# Designing a nanobody against a mannose-6-phosphate isomerase domain protein

A glutamine on one loop of the target sits where the starting nanobody's CDR1 and CDR2 converge. The target is a mannose-6-phosphate isomerase type II C-terminal domain-containing protein, and the site spans several of its loops and strands.

Target sequence: MLIPDAWRKTPKHRSPWGYYQILTDMPDHRIRRIVVYPGQSLSYQRHFHRSEHWYVIQGYAAVIKNGIGYALSQGKAIDLPVECWHRISNQGKENLVFIEIQTGDNFSDNDIERAEDDYGRV

Starting nanobody: QVQLVESGGGLVQAGGSLRLSCAASGSISGFYSMGWYRQAPGKQRELVAVINEAGDTSYADSVEGRSTISSDNAKNTVYLQLSSLKPEDTAVYYCNALKYVGPGSDRLKEYWGQGTQVTVSS

This is the structural model for those sequences.
């Protein structure tokens, strides 16, 4: 597959679960392209100064939002308001790719609270 | 209402093997996914292995090549075989399941087991 040169040069921020690329970073919003490898899950977390909108480009996402699960496929989306506990995982065999739109006034990694013991148990 | 009961944890020497079992209180053929997470003291809970409704399996990099997840639908049980165990595999292992809330729904309910301790001595 041919990938445009601009996409190949966008820095990847890597983790064991996958990686993300920052597409836009402005005072009032940040947009990321996020790739989650098969069998991987991000932490169950919330933010106090931002909300997020996730739009699935490729693959299948299992999302836990305030303890409620959602199965999202290509073209589906979910809103994650401020202080909403959320987690995304890839239970499939191909990469999960989604666009994340952050809005608010603080997009730093310091605006993250992670659950340590109770991954959304009800 | 689904209950998940783990068994098979324990103390094992490095290089050894264990098989973890997770028995569900109902049929597992209708689940979105079942799998295993683990959490070592002071660390985030991480996905270890998952099997989805299509039978696809996926593994965290840290256990790929040394683990196998499988299901036995007749016994409503999912297994995780771990081999070549290392002290770094010491953790509480949790069974996880995502189940559709009803026919045709994209809503999921998440279930967790109580956890089973795996301790790998050097």
């Amino acid at each position: 597959m041919l990938i445009p040169d601009a996409w190949r040069k966008t820095p990847k921020h890597r983790s064991p679960w996958g990686y993300y690329q920052i597409l836009t970073d402005m005072p009032d919003h940040r947009i990321r392209r996020i790739v989650v490898y098969p069998g991987q899950s991000l932490s169950y977390q919330r933010h106090f100064h931002r909300s997020e909108h996730w739009y699935v480009i490729q693959g299948y996402a299992a999302v836990i939002k305030n303890g409620i699960g959602y199965a999202l496929s290509q073209g589906k989306a979910i809103d994650l308001p401020v202080e909403c506990w959320h987690r995304i995982s890839n239970q499939g065999k191909e990469n999960l790719v989604f666009i994340e739109i952050q809005t608010g006034d603080n997009f730093s990694d310091n605006d993250i609270e992670r659950a340590e013991d109770d991954y959304g148990r009800v | 209402q689904v209950q998940l009961v783990e068994s098979g944890g324990g103390l094992v020497q490095a290089g050894g093997s264990l098989r973890l079992s997770c028995a569900a209180s109902g049929s597992i053929s209708g689940f979105y996914s079942m799998g295993w997470y683990r959490q070592a003291p002071g660390k985030q809970r991480e996905l270890v292995a998952v099997i989805n409704e299509a039978g696809d399996t996926s593994y965290a990099d840290s256990v790929e090549g040394r683990s196998t997840i499988s299901s036995d639908n007749a016994k409503n049980t999912v297994y995780l075989q771990l081999s070549s165990l290392k002290p770094e595999d010491t953790a509480v292992y949790y069974c996880n399941a995502l189940k559709y809330v009803g026919p045709g729904s994209d809503r999921l309910k998440e279930y967790w087991g109580q956890g089973t301790q795996v301790t790998v001595s050097s």

Numbering runs sequentially along each chain, not by an antibody scheme. All structures and outcomes here are computed predictions, not measurements.

The glutamine is target Gln91. Nearby, the binder's CDR3 makes backbone hydrogen bonds with target Gly69 and Ala71, while its framework reaches target Tyr119. Each round edits the best design so far, called the parent, and is compared with it.

Round 1. Ser33Leu/Asn52Ser is predicted to bind far more weakly. In the parent, Ser33 of CDR1 rests against target Gln91, and Asn52 of CDR2 hydrogen-bonds to that residue's backbone. The variant has no reliable pose. Leucine may crowd the glutamine, or serine may be too short for the bond, but the pair cannot be separated. The parent stays.

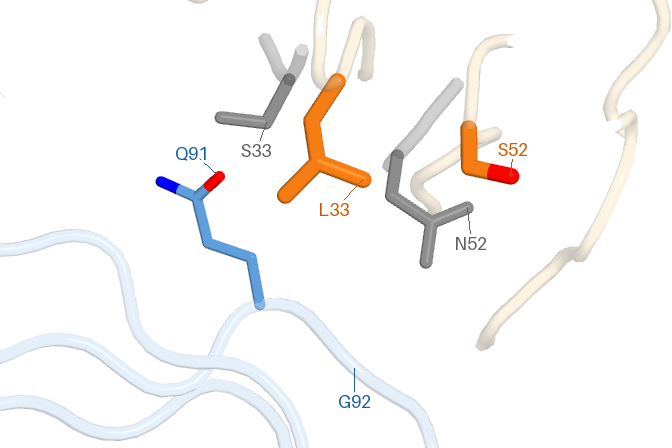
Ser33Leu/Asn52Ser beside target Gln91 and Gly92, with old side chains in gray, new ones in orange and target residues in blue. Here and below, any dashes link polar atoms that lie close in one sampled model; a bond that most other predictions lack is treated as absent in the text.

Round 2. With Ala54Arg/Lys109Asp, predicted affinity is higher. Ala54 in CDR2 had no stable contact, whereas arginine lies against target Tyr60, plausibly because its long side chain suits an aromatic face. Binder Tyr32 also gains contact with Tyr60 and a hydrogen bond to the target's Ala61 backbone, while Ser33 leaves Gln91. Position 109 in CDR3 makes no lasting contact either way, though its charge reversal could still contribute. Both edits carry forward.

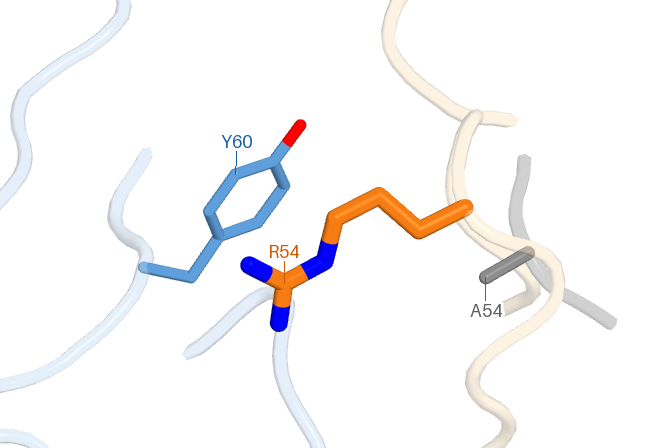
Ala54Arg beside target Tyr60.

Round 3. Tyr32Asn/Arg107Ser is predicted to diminish binding sharply. Tyr32 in CDR1 had covered target Tyr60, Ala61, Ala62, Ala71 and Gln91, and Arg107 in CDR3 had lain along target Ile68 and Tyr70. No dependable pose emerges. Both replacements are smaller and polar, so lost packing at either site could be responsible. Neither is kept.

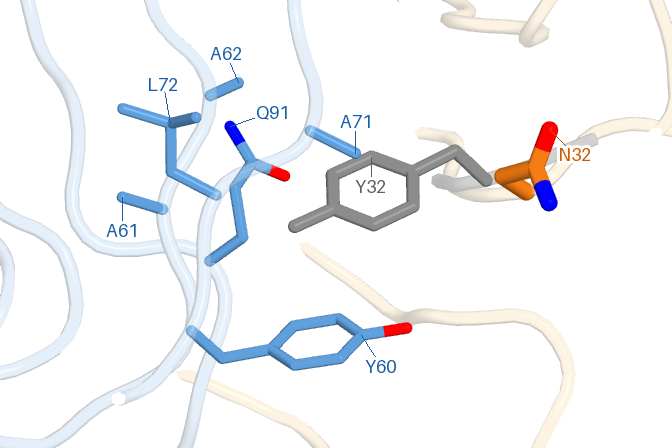
Tyr32Asn, overlaid on the parent's pose, with target Tyr60, Ala61, Ala62, Ala71, Leu72 and Gln91.

Round 4. For Tyr32Val/Glu53Leu, predicted affinity is much lower. Glu53 in CDR2 had touched and hydrogen-bonded to target Tyr60. A leucine side chain cannot make that bond, and valine lacks the reach of the Tyr32 ring. The variant's placement is uncertain, so these explanations rest on the old contacts alone. The parent is unchanged.

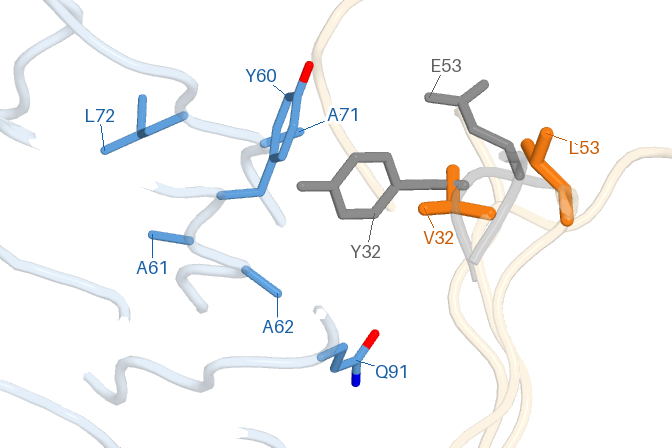
Tyr32Val/Glu53Leu with target Tyr60, Ala61, Ala62, Ala71, Leu72 and Gln91.

Round 5. Tyr32Leu, made alone, is predicted to bind more weakly. Leucine still touches target Tyr60 and Gln91 but gives up Ala61, Ala62 and Ala71, including the hydrogen bond to the Ala61 backbone. Binder Glu53 loses its bond to Tyr60 as binder Tyr100 gains one. Hydrophobic bulk alone seems an incomplete substitute for the ring, and the edit is dropped.

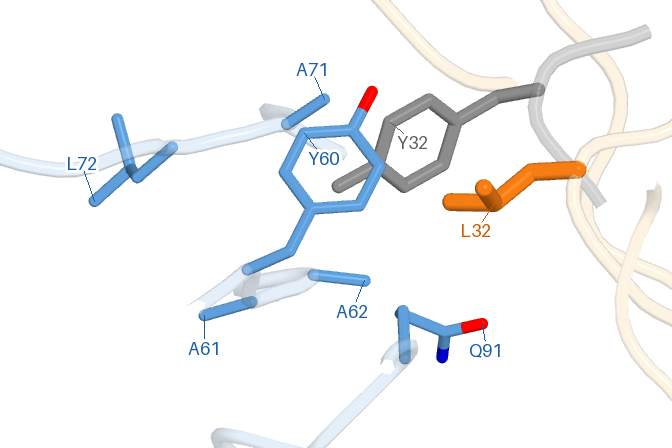
Tyr32Leu with target Tyr60, Ala61, Ala62, Ala71, Leu72 and Gln91.

Round 6. Asn52Val/Arg54Ile is predicted to diminish binding greatly. Valine touches target Gln91 but cannot replace the asparagine's hydrogen bond to its backbone. Both positions lose target Tyr60, and binder Tyr32 also lets go of Tyr60 and Ala61. These branched, nonpolar side chains apparently suit this edge poorly, although their separate costs are unknown. The parent stands.

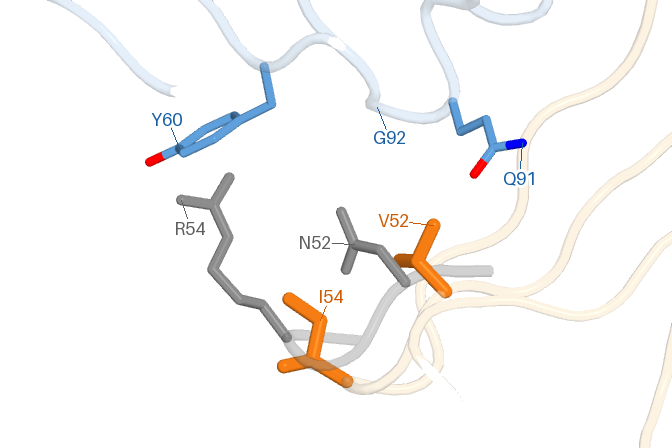
Asn52Val/Arg54Ile near target Tyr60, Gln91 and Gly92.

Round 7. Tyr32His/Gly102Ser is predicted to bind more tightly. Histidine retains only target Tyr60 and Gln91 from the tyrosine's contacts, and position 102 in CDR3 has no consistent contact before or after. The contacts do not explain the gain, since Leu32 had the same partners. A flat, polar ring may fit better there, or serine may stiffen the loop. The pair becomes part of the parent.

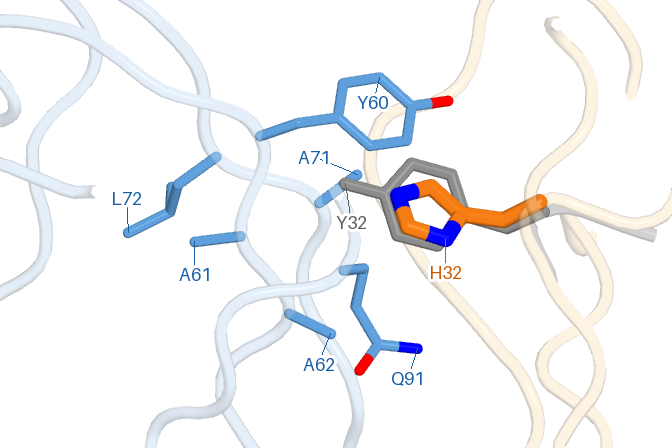
Tyr32His with target Tyr60, Ala61, Ala62, Ala71, Leu72 and Gln91.

Round 8. Asp56Asn gives a much lower predicted affinity. Asp56 in CDR2 forms a salt bridge with target Lys93. Asparagine, nearly identical in shape, stays against the lysine but has no charge to pair with it. This single edit therefore points to the negative charge as what matters, and aspartate is retained.

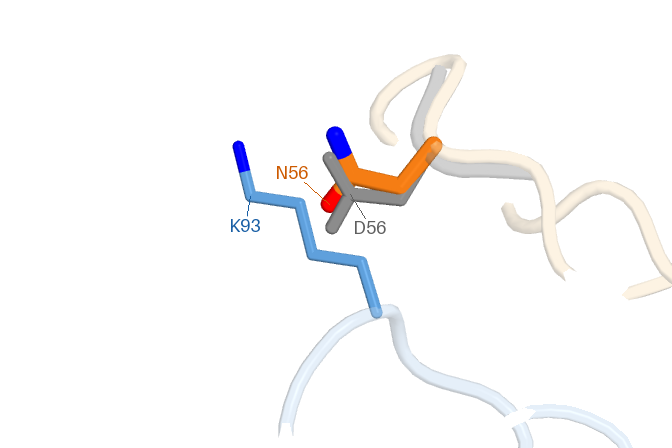
Asp56Asn beside target Lys93.

Round 9. Leu98Phe is predicted to boost binding. Leu98 in CDR3 only grazed target Ala62, Ile64 and Gln91, whereas phenylalanine sits firmly against them. The larger ring probably fills spare room over this largely nonpolar patch. Binder Leu108 gains contact with Ala62, and binder Trp112 gains a hydrogen bond to the target's Tyr119 backbone, although binder Ser58 loses its bonds to the backbone of target Gly39 and Gly92. Phe98 carries forward.

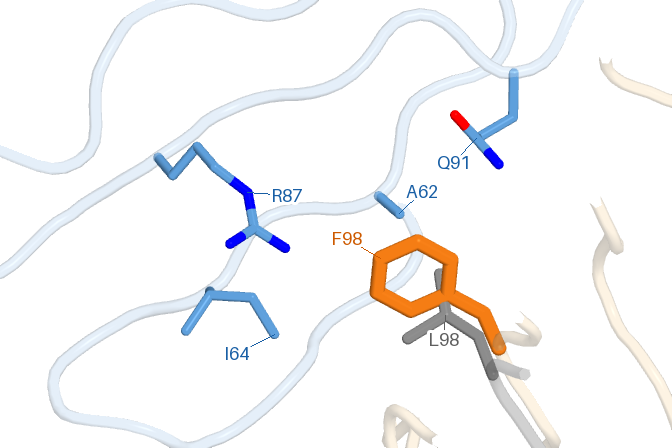
Leu98Phe with target Ala62, Ile64, Arg87 and Gln91.

Round 10. With Asp56Asn/Leu108Pro, the nanobody is predicted to bind far more weakly. No trustworthy pose is found. Leu108 in CDR3 had rested on target Ala62, Gly69, Tyr70 and Ala71, pairing its backbone with that of Gly69. Proline lacks an amide hydrogen and could disrupt this pairing. However, removing the salt bridge to target Lys93 was already costly alone, so the proline's share is unclear. Both edits are discarded.

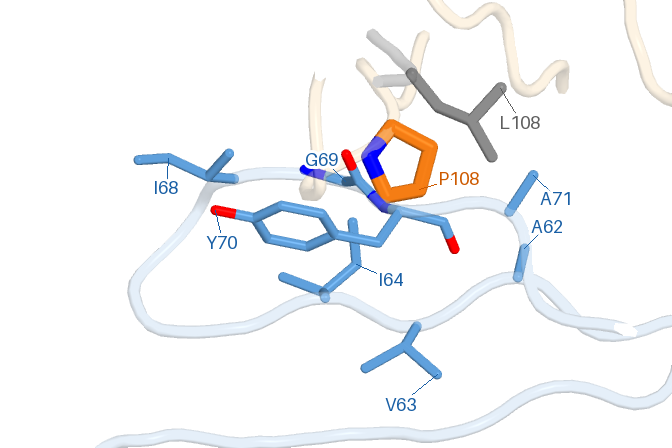
Leu108Pro, overlaid on the parent's pose, with target Ala62, Val63, Ile64, Ile68, Gly69, Tyr70 and Ala71.

Round 11. Predicted affinity for Phe98Leu/Tyr100Phe is lower. Leucine keeps target Gln91 but loses its hold on Ala62 and Ile64, and the changes at binder Ser58, Leu108 and Trp112 from round 9 reverse. Position 100 in CDR3 only brushes target Tyr60 and Ala71 with either ring. Losing Phe98 is the likelier cause, though the missing hydroxyl may contribute. The parent remains.

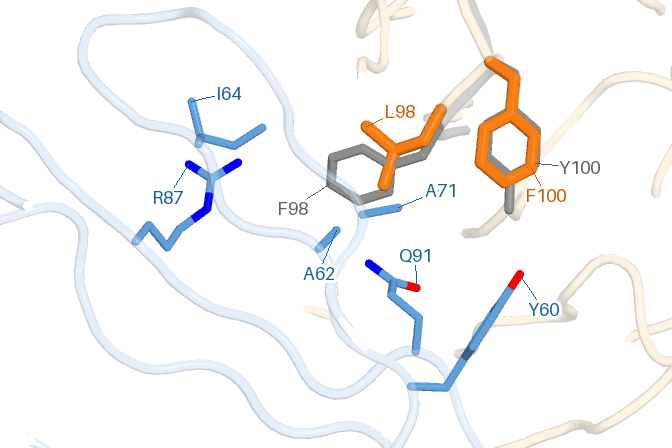
Phe98Leu/Tyr100Phe with target Tyr60, Ala62, Ile64, Ala71, Arg87 and Gln91.

Round 12. Asn52Ser/Arg54Met is predicted to diminish binding. Both new side chains still touch target Tyr60, and binder His32 gains a backbone hydrogen bond to it, but serine does not bond to the target's Gln91 backbone. That loss, or the absence of the arginine's charged tip, may explain the result. The pair is set aside.

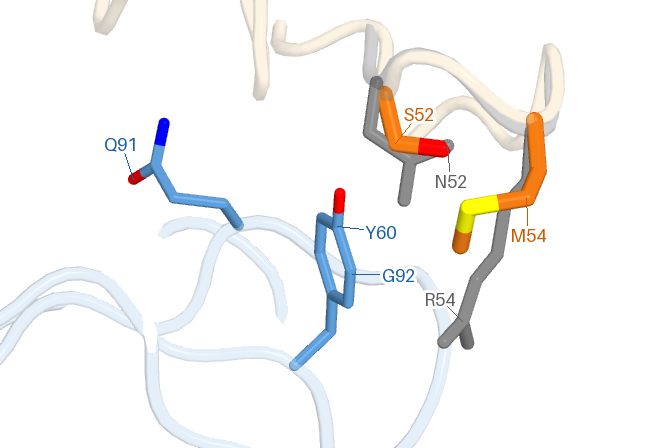
Asn52Ser/Arg54Met near target Tyr60, Gln91 and Gly92.

Round 13. The Glu110Arg variant is predicted to bind more weakly. Glu110 in CDR3 lies against target Ile64 and forms a salt bridge with target Arg87. Arginine keeps Ile64 and instead makes a salt bridge and a hydrogen bond with target Asp118, while framework Arg45 loses its bridge to target Asp117. Despite further new contacts elsewhere, the exchange is unfavorable, perhaps because it puts a positive charge near Arg87. Glutamate stays.

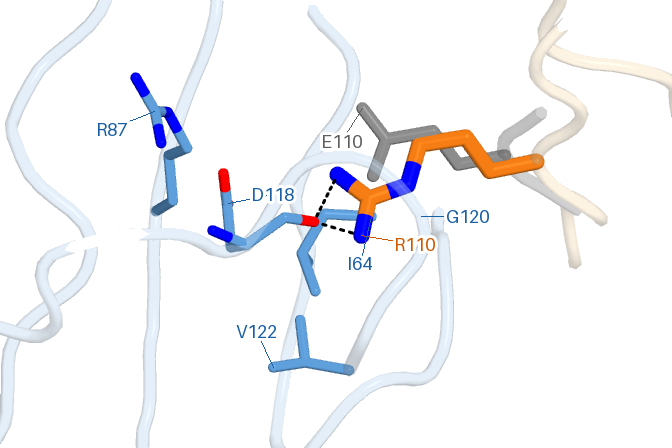
Glu110Arg with target Ile64, Arg87, Asp118, Gly120 and Val122.

Round 14. Arg54Thr/Glu110Gly lowers predicted affinity steeply. Threonine no longer reaches target Tyr60, and glycine has no side chain to offer target Ile64 or Arg87. The nanobody shifts, losing the framework's salt bridge to target Asp117 and its hydrogen bond to target Tyr119. Removing two separate anchors plausibly loosens the whole interface. Neither edit is adopted.

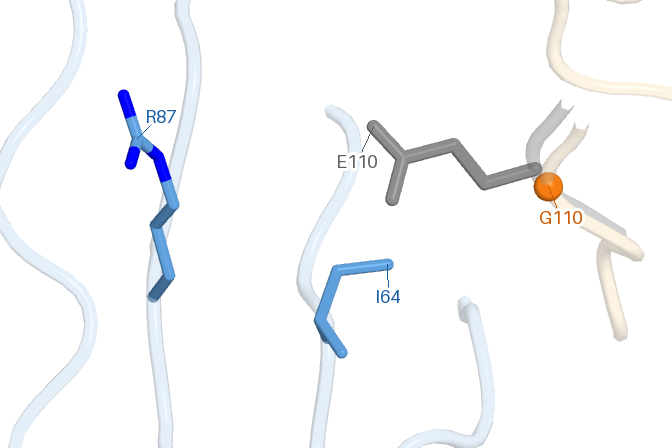
Glu110Gly near target Ile64 and Arg87.

Round 15. Val50Thr/Asp56Asn is predicted to bind much more weakly. Val50 in CDR2 had pressed against target Gln91, whereas the more polar threonine only skims Gln91 and Gly39. Asn56 again touches target Lys93 without a salt bridge. That edit could account for the drop by itself, leaving the threonine's effect uncertain. The parent is kept.

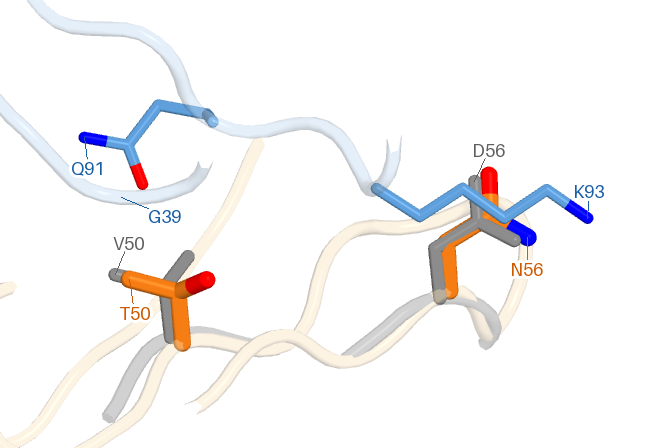
Val50Thr/Asp56Asn with target Gly39, Gln91 and Lys93.

The best design overall comes from round 9 and carries Tyr32His/Ala54Arg/Leu98Phe/Gly102Ser/Lys109Asp. It is predicted to bind far more tightly than the starting nanobody, and its interface is modelled with confidence.

Final nanobody: QVQLVESGGGLVQAGGSLRLSCAASGSISGFHSMGWYRQAPGKQRELVAVINERGDTSYADSVEGRSTISSDNAKNTVYLQLSSLKPEDTAVYYCNAFKYVSPGSDRLDEYWGQGTQVTVSS

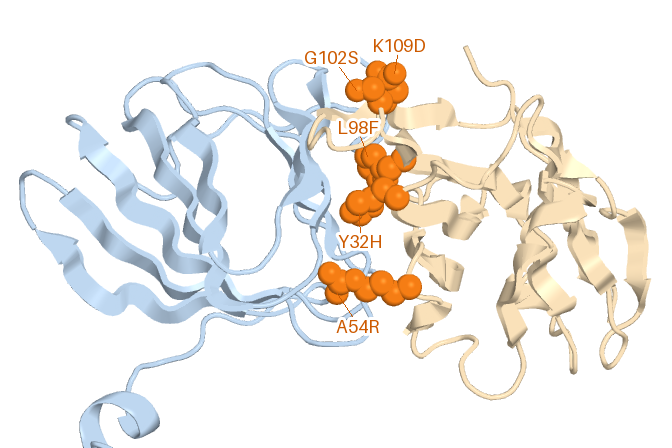
The final complex, with the target in pale blue, the binder in pale orange and the side chains that differ from the start as orange spheres.

What does this target want? Single edits give the clearest guidance. The predictions favor a negative charge at binder position 56 facing target Lys93, glutamate at 110 facing target Arg87, and a large aromatic side chain at 98 over target Ala62 and Ile64.

Around target Tyr60 and Gln91, they favor a ring at binder position 32, with histidine in the best design. Evidence from paired edits also supports Asn52 for its bond to the Gln91 backbone, Glu53 for its bond to Tyr60, and the long Arg54 against that ring. Binder Asp106, Arg107 and Leu108 hold the target strand from Ile68 to Ala71, and the framework meets target Asp117 and Tyr119, though none of these binder residues is tested alone.

The predictions argue against neutralizing Asp56, reversing the charge of Glu110, shrinking Phe98 or placing an aliphatic side chain at 32. More tentatively, they disfavor short or nonpolar replacements at 52 to 54 and proline where CDR3 pairs with the target's backbone.